User: The target is 5-formyltetrahydrofolate cyclo-ligase from Roseburia.

Target sequence: MEINQRNFRKEHLAIRNAMLPGEVAEKSSAIVKRLLQSEWYKDTKEIFAYYPLGNEVDCHALFLQAWADGKRIALPRTKEENQMDFFYIDSLKQLEEGTFHVMEPVRGSEKADPLQQPVIVPGSVFGRDGSRYGYGKGYYDRFFAKYPRVRRYAVCYEHQLEETLPTDQHDIYMHDIYTEREVIQCFWGSEALLES

Starting nanobody, numbered sequentially along the chain: QVQLQESGGGLVQAGGSLRLSCAASGRTSNIYMMGWFRQAPGKEREFVATVDLLGGFTVYADFVKGRFTLSRDNAKNMVYLQMNSLKPEDTAVYYCGAFDEDSNPANLGNVDYWGQGTQVTVSS

This is the structural model for those sequences.
Amino acid sequence: MEINQRNFRKEHLAIRNAMLPGEVAEKSSAIVKRLLQSEWYKDTKEIFAYYPLGNEVDCHALFLQAWADGKRIALPRTKEENQMDFFYIDSLKQLEEGTFHVMEPVRGSEKADPLQQPVIVPGSVFGRDGSRYGYGKGYYDRFFAKYPRVRRYAVCYEHQLEETLPTDQHDIYMHDIYTEREVIQCFWGSEALLES
Amino acid sequence: QVQLQESGGGLVQAGGSLRLSCAASGRTSNIYMMGWFRQAPGKEREFVATVDLLGGFTVYADFVKGRFTLSRDNAKNMVYLQMNSLKPEDTAVYYCGAFDEDSNPANLGNVDYWGQGTQVTVSS
């Protein structure tokens, strides 16, 4: 097979790393607006999200609106064997620098039990079919394998999309992908295995 | 050390409008959010509206959505609350609050600085 698969990830990360702060802010605002307009947002009491690293989509406005709407926000804390758990926060004051300089909830924060909550998911490249490349450590893949009933809602910029990801066999697909321009309801994310 | 000064309160008839102002002074470079809270006689203080100062994103309590509009002037370290269609139930002392970090505004324990308050009285 071609070396293009490795170059895919590298090329997309380079484009994202070159984004200016104003572009990140504007596109992140548009993505958050689409998340807030979703039917699942109206129904949920809790959202599992992430704190952005670098030029990842910045969902901080989602936290503010969710809190004002009486909802809870949980963020991940890494643990051994590339696992992670989610813990509730009520303020960004509750974050500390953790593994790989990612901000995570302080020790002693209240742990969330994953059931069917929406999870806002970052990544490096996404296929319109719901496929996802992460950063190679497998934290989200491992989490979703353990908790297959959570809802997997990816956020990314349009430039991070491909029609499909080349040659990959993906165990876990996203349910929906939110970008600054559209919402993609992913065919494979609905788990054709769920009957009907 | 942050000081918050409210102004613009007063007496107004039902259906009327008022514009509240809050000026922040002191070490304002660390303030992330500012907004308004109110305390009616015999009631607990409650969140009304907040804005994050960097991005300008505003959130409102359910009871005031649509009637009140929060705005900011970052150059002057000011936030404003435009209150329209006022009802007697809006009678309260209105407090400016400021936060050292983005936080859940409905939890008053997250507020780091308070103003002294300004009285708003809405008569029938």
């Amino acid at each position: 097979m071609e070396i293009n698969q490795r170059n895919f990830r590298k090329e997309h990360l380079a484009i994202r790393n070159a984004m200016l702060p104003g572009e990140v802010a504007e596109k992140s605002s548009a993505i958050v607006k689409r998340l807030l307009q979703s039917e699942w947002y109206k129904d949920t009491k809790e959202i599992f999200a992430y704190y952005p690293l670098g030029n990842e989509v910045d969902c901080h406005a989602l936290f503010l609106q969710a809190w004002a709407d009486g909802k809870r926000i949980a963020l991940p804390r890494t643990k051994e064997e590339n696992q992670m758990d989610f813990f509730y926060i009520d303020s960004l004051k509750q974050l500390e620098e953790g593994t790989f300089h990612v901000m995570e909830p302080v020790r002693g924060s209240e742990k969330a039990d994953p059931l069917q909550q929406p999870v806002i998911v970052p990544g490096s490249v996404f296929g319109r079919d719901g496929s996802r490349y992460g950063y190679g450590k497998g934290y989200y893949d491992r989490f979703f394998a353990k908790y297959p009933r959570v809802r997997r809602y990816a956020v990314c910029y349009e430039h991070q999309l491909e029609e499909t990801l080349p040659t990959d066999q993906h165990d876990i697909y996203m349910h929906d992908i939110y970008t600054e321009r559209e919402v993609i309801q992913c065919f494979w994310g609905s788990e054709a295995l769920l009957e009907s | 050390q942050v000081q918050l000064q409210e102004s613009g309160g007063g007496l107004v008839q039902a259906g009327g409008s008022l514009r509240l102002s809050c000026a922040a002074s002191g070490r304002t470079s660390n303030i992330y959010m500012m907004g308004w809270f109110r305390q009616a006689p015999g009631k607990e203080r409650e969140f009304v509206a907040t804005v994050d100062l960097l991005g300008g994103f505003t959130v409102y309590a359910d009871f005031v959505k649509g009637r009140f509009t929060l705005s900011r002037d970052n150059a002057k370290n000011m936030v404003y609350l435009q209150m329209n269609s006022l009802k007697p139930e809006d009678t309260a002392v209105y407090y400016c609050g400021a936060f050292d970090e983005d936080s859940n505004p409905a939890n008053l324990g997250n507020v780091d600085y308070w103003g002294q308050g300004t009285q708003v009285t809405v008569s029938s």

All structures and binding outcomes here are predicted by computation rather than measured in a laboratory.

What happens to the nanobody with Asp102→Asn and Asn107→Phe?

Expert: In CDR3, Asp102 rests against the target's Leu64 and Leu92 and makes a backbone hydrogen bond with Leu92, while Asn107 hydrogen-bonds to the target's Asp90. The mutant is predicted to bind far worse, so the start remains the parent sequence. No reliable pose emerges. Phenylalanine cannot supply the bond to Asp90, but either substitution could be responsible.

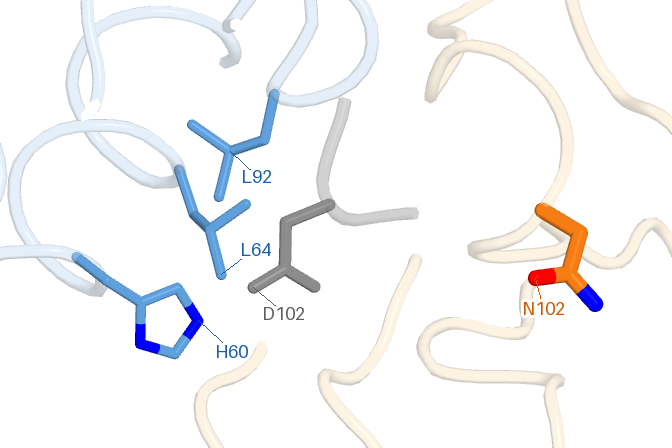
Asp102→Asn laid onto the parent's pose, with the old side chain gray, the new one orange, and target His60, Leu64 and Leu92 blue. Throughout, dashed lines are the polar contacts of just the one model drawn; a bond that most other predictions lack is treated as absent in the text.

User: What about Asp52→Met with Ala106→Asn?

Expert: Asp52, in CDR2, lies against the target's Leu64, and Ala106, in CDR3, has no consistent contact. Predicted affinity rises, and this becomes the parent sequence. Met52 touches both His60 and Leu64 of the target, and Asn106 hydrogen-bonds to its backbone at Trp67 and Ala68. The binder's Pro105 now meets Leu64 as Asp102 leaves it. Methionine probably suits a leucine neighbor better than a charged group does, though either substitution may contribute.

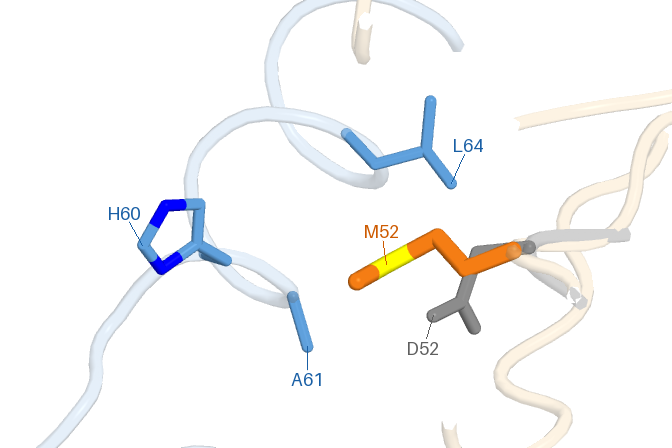
Asp52→Met beside target His60, Ala61 and Leu64.

User: And Asn104→Ile with Asn106→Trp?

Expert: Asn104, in CDR3, sits against the target's Trp67 and Asp90, bonding to Asp90 through both backbone and side chain. Asn106 bonds to the target's backbone at Trp67 and Ala68. This mutant ranks far lower and is dropped. Its placement is uncertain, but replacing both amides with hydrophobic groups plausibly disrupts the loop's hydrogen bonding.

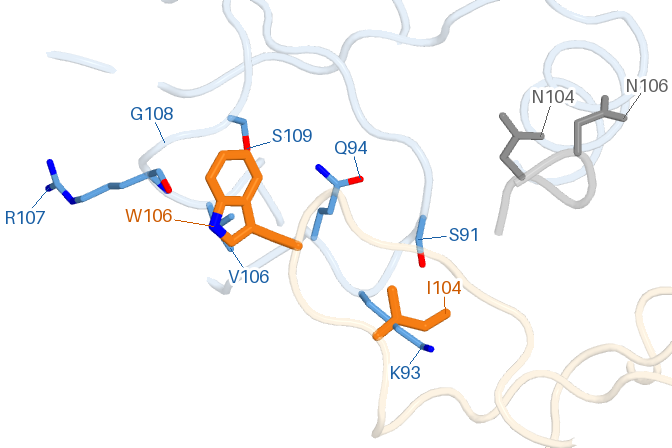
Asn104→Ile and Asn106→Trp laid onto the parent's pose, with target residues including Ser91, Lys93 and Gln94.

User: How does Pro105→Tyr with Asn110→Ser fare?

Expert: Both are in CDR3, where Pro105 touches the target's Leu64 and Asn110 hydrogen-bonds to its Asp90 side chain and backbone. The pair is predicted to be very harmful, and the parent stays. There is no dependable pose to inspect. Proline may help shape the loop, and serine may be too short to reach Asp90.

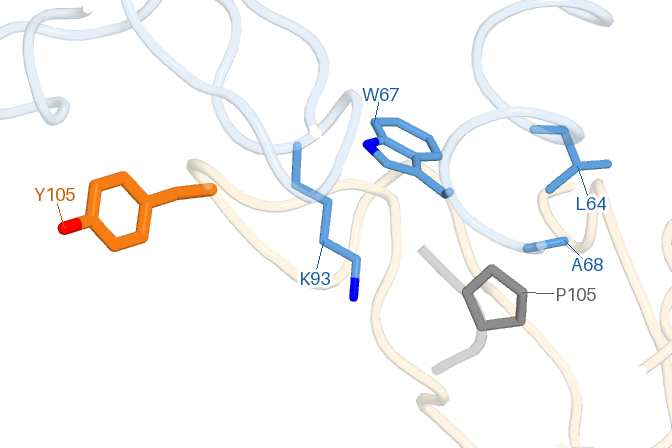
Pro105→Tyr laid onto the parent's pose, near target Leu64, Trp67 and Ala68.

User: What does Pro105→Val with Asp112→Ser do?

Expert: Pro105 lies on the target's Leu64, and Asp112, also in CDR3, forms a salt bridge with its Lys93. Predicted affinity falls sharply, so neither is kept. Val105 contacts the target's Ala68 instead, and Ser112 only grazes Lys93. Losing the charge pair, the proline's rigidity or both could explain the drop.

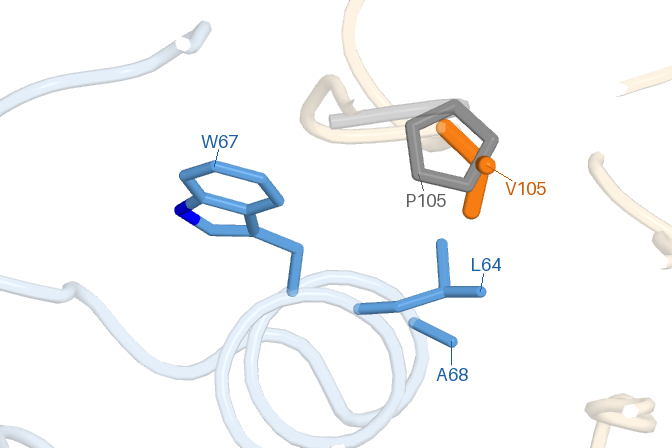
Pro105→Val with target Leu64, Trp67 and Ala68.

User: What about Met52→Ile and Asn104→Tyr?

Expert: Met52 contacts the target's His60 and Leu64, while Asn104 lies against its Trp67 and bonds to Asp90. The mutant is predicted to bind much worse and is set aside, with no trustworthy pose. Tyrosine may be too bulky to fit where the small amide does, although branched isoleucine could also fit poorly.

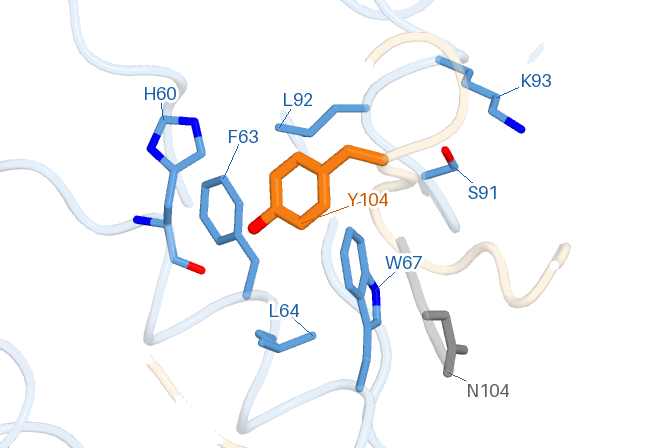
Asn104→Tyr laid onto the parent's pose, among target residues including Leu64, Trp67 and Leu92.

User: How about Ile31→Leu with Asp102→Val?

Expert: Ile31, in CDR1, has no steady contact, and Asp102 touches the target's Leu92 and bonds to it backbone to backbone. Predicted affinity is higher, making this the new parent sequence. Leu31 makes no steady contact either, and Val102 keeps both interactions with Leu92. In CDR2, Met52 gains the target's Ala61 and Phe57 its Leu36. A backbone bond needs no particular side chain, and a nonpolar one probably sits more comfortably beside leucine, though valine's effect is not isolated.

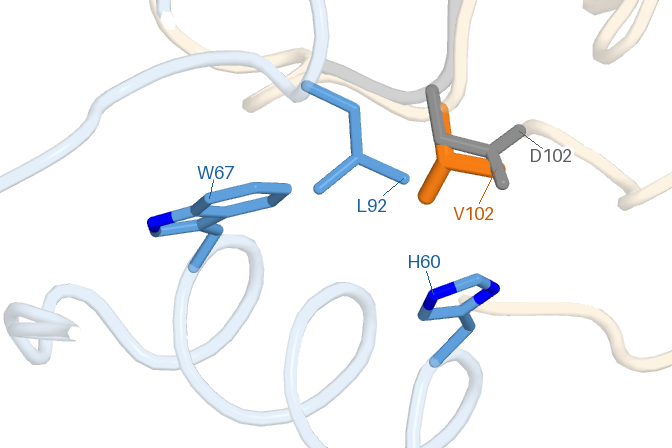
Asp102→Val with target His60, Trp67 and Leu92.

User: What comes of Ser103→Gly with Asn106→Leu?

Expert: Ser103, in CDR3, touches and hydrogen-bonds to the target's Ser91, and Asn106 bonds to its backbone at Trp67 and Ala68. The mutant ranks about the same, so the parent stands. Gly103 merely brushes nearby residues, while Leu106 and Pro105 settle against Ala68. Either the lost bonds matter little or the new nonpolar contact offsets them.

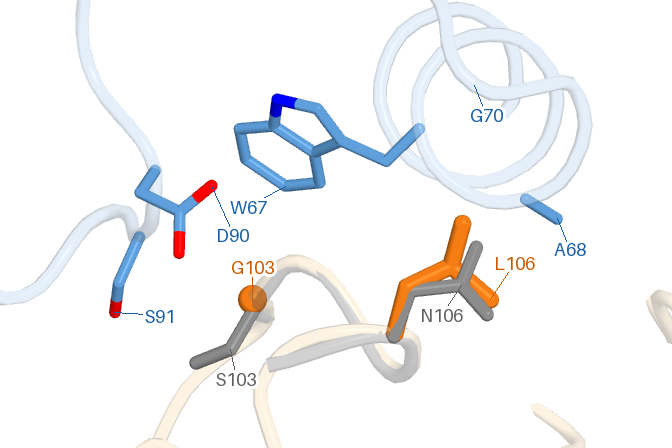
Ser103→Gly and Asn106→Leu near target Trp67, Ala68, Asp90 and Ser91.

User: And Thr58→Asn with Glu101→Arg?

Expert: Thr58, in CDR2, skims the target's Gln65, and Glu101, in CDR3, leans on its Leu92 and Lys93. The pair is predicted to be harmless but is not carried forward. Both new residues keep those contacts, though the binder's Phe57 loses the target's Leu36. Tolerance of a charge reversal beside Lys93 suggests that position 101 contributes packing more than charge.

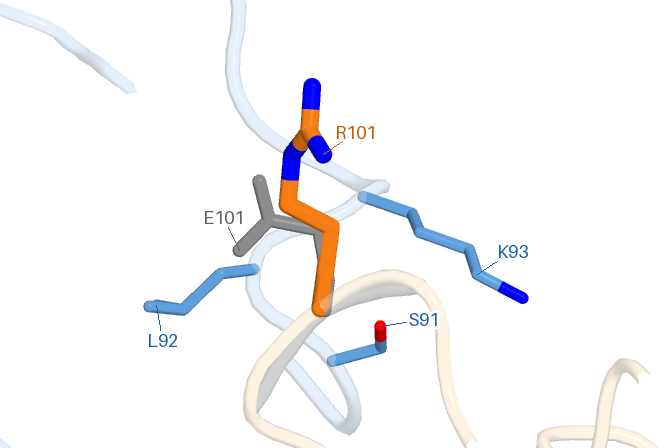
Glu101→Arg with target Ser91, Leu92 and Lys93.

User: What about Thr50→Asp with Val102→Ile?

Expert: Thr50, in CDR2, has only glancing contact with the target's Leu64, and Val102 packs and bonds with its Leu92. Predicted affinity is essentially unchanged, and the parent is retained. Asp50 has no steady contact, while Ile102 does what valine does. There seems to be room for a slightly larger branched side chain, without evident benefit.

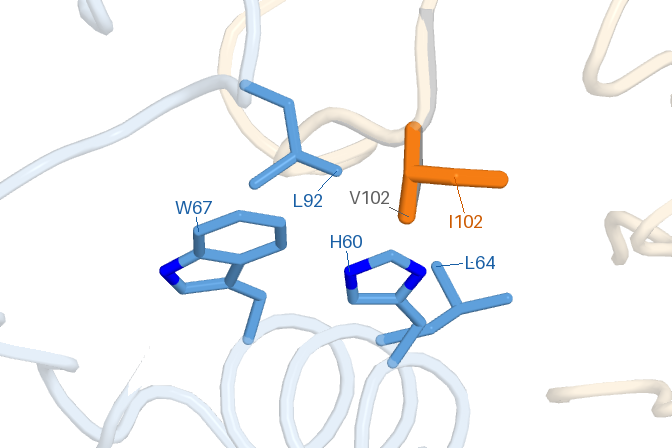
Val102→Ile among target His60, Leu64, Trp67 and Leu92.

User: How do Met33→Phe and Ser103→Lys fare?

Expert: Met33, in CDR1, rests on the target's Leu64, and Ser103 bonds to its Ser91. This mutant ranks far lower and is discarded. Phe33 still touches Leu64. Lys103 lies against Ser91 without the hydrogen bond and brings its positive charge close to the target's Lys93. The binder's Asp100 gains a salt bridge to Lys93, and Val102 replaces Met52 against the target's His60. Repulsion between the lysines is a plausible cause, as is crowding by the phenylalanine.

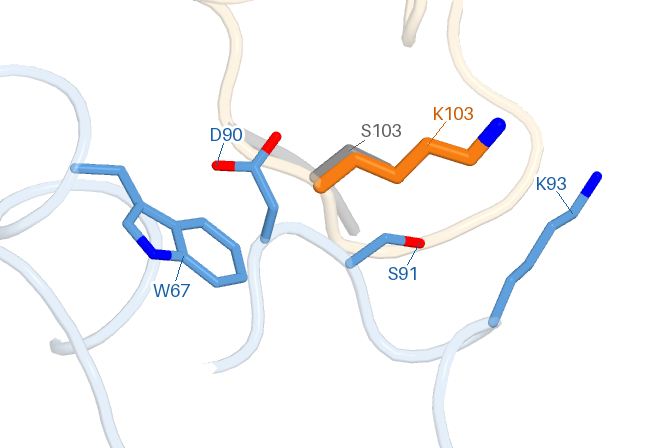
Ser103→Lys with target Trp67, Asp90, Ser91 and Lys93.

User: What happens with Glu101→Asp and Asn106→Ser?

Expert: Glu101 contacts the target's Leu92 and Lys93, and Asn106 bonds to its backbone at Trp67 and Ala68. Predicted affinity holds about level, so the parent stays. Asp101 keeps the same neighbors, whereas Ser106 hardly reaches Trp67. Asn106's bonds again look dispensable, which hints that Met52 matters more in the pair that introduces them.

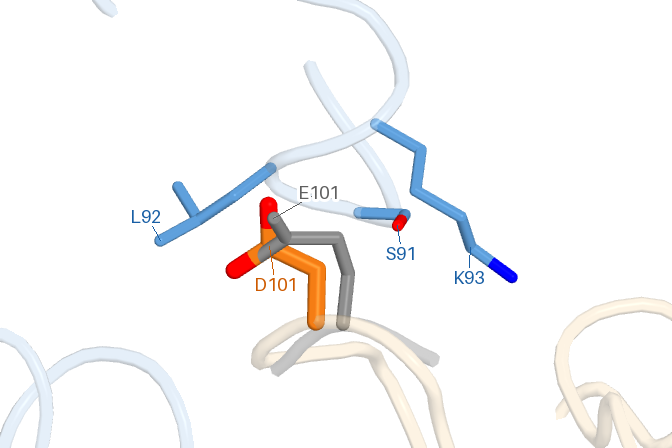
Glu101→Asp beside target Ser91, Leu92 and Lys93.

User: And Glu101→Tyr with Ser103→Leu?

Expert: Glu101 lies along the target's Leu92 and Lys93, and Ser103 bonds to its Ser91. Together the substitutions are predicted to be very harmful, and neither is kept. Tyr101 retains the packing, and Leu103 touches Ser91 without bonding. The binder's Asn107 now presses against the target's Asp90, while Asn110 loses its hydrogen bonds there. Bulk at 103 may displace the loop, though tyrosine could share the blame.

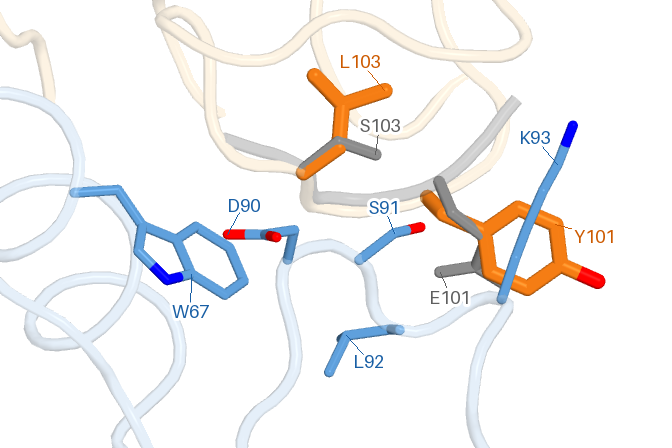
Glu101→Tyr and Ser103→Leu near target Asp90, Ser91, Leu92 and Lys93.

User: What about Asn104→Leu with Asn110→Lys?

Expert: Both asparagines hydrogen-bond to the target's Asp90, and Asn104 also touches its Trp67. Predicted affinity is far lower, leaving the parent in place. The mutant has no convincing pose. Lysine might seem a good partner for aspartate, but this site probably depends on the precise geometry of short amides.

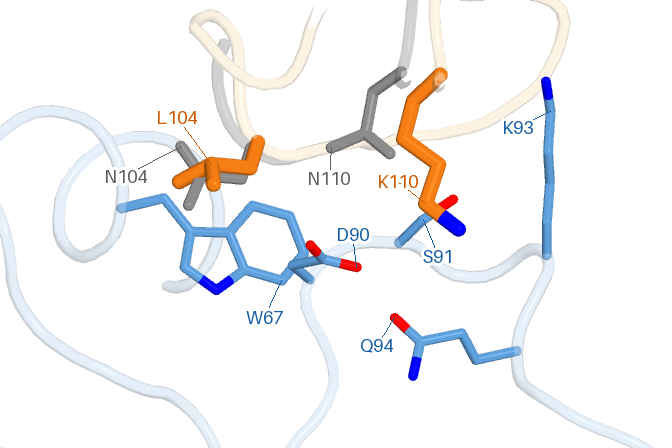
Asn104→Leu and Asn110→Lys laid onto the parent's pose, near target Trp67, Asp90 and Ser91.

User: How does Val59→Ile with Ser103→Gly fare?

Expert: Val59, in CDR2, sits against the target's Leu64, Gln65 and Ala68, and Ser103 bonds to its Ser91. The mutant is predicted to bind worse and is not adopted. Ile59 keeps valine's contacts, but the framework's Phe47 loses its contact with Ala68. Gly103 makes only faint contacts, and Val102 gains a backbone bond to Ser91. Since Gly103 is tolerated alongside Leu106, the larger Ile59 is a suspect, unless Leu106 masks a cost of glycine.

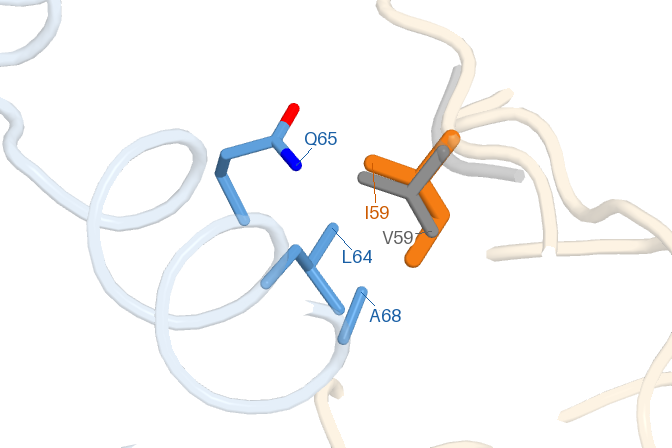
Val59→Ile against target Leu64, Gln65 and Ala68.

User: Which design ranks highest overall?

Expert: The one carrying Ile31→Leu, Asp52→Met, Asp102→Val and Ala106→Asn. It is predicted to bind far better than the start, with a confidently modelled interface.

Final sequence: QVQLQESGGGLVQAGGSLRLSCAASGRTSNLYMMGWFRQAPGKEREFVATVMLLGGFTVYADFVKGRFTLSRDNAKNMVYLQMNSLKPEDTAVYYCGAFDEVSNPNNLGNVDYWGQGTQVTVSS

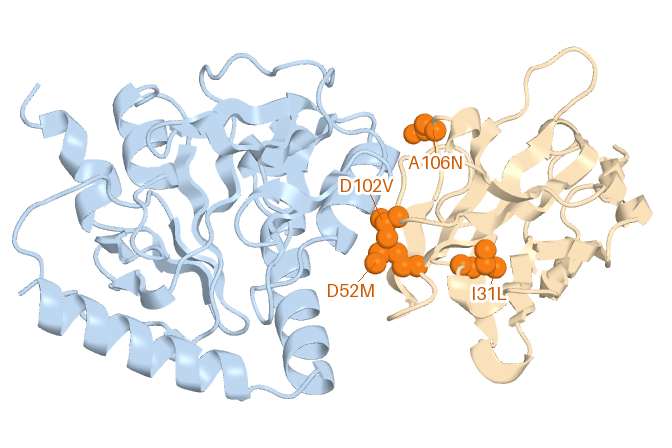
The final complex, with the target pale blue, the binder pale orange and side chains that differ from the start as orange spheres.

User: What does this target want from a binder?

Expert: The predictions favor nonpolar cover for the target's helical surface around Leu64, supplied by the binder's Met33, Phe47, Met52, Phe57, Val59 and Pro105. At the target's loop from Asp90 to Lys93, they favor valine or isoleucine at binder position 102 against Leu92, a small residue such as serine at 103, asparagines at 104, 107 and 110 to bond with Asp90, and Asp112 to pair with Lys93. Position 101 accepts glutamate, aspartate or arginine, and 106 accepts asparagine, leucine or serine.

Because every mutant pairs two substitutions, these single-position preferences are inferences. The predictions argue against bulk or positive charge at 103, against losing Pro105 or the Asp112 salt bridge, and most consistently against replacing the asparagines around the target's Asp90.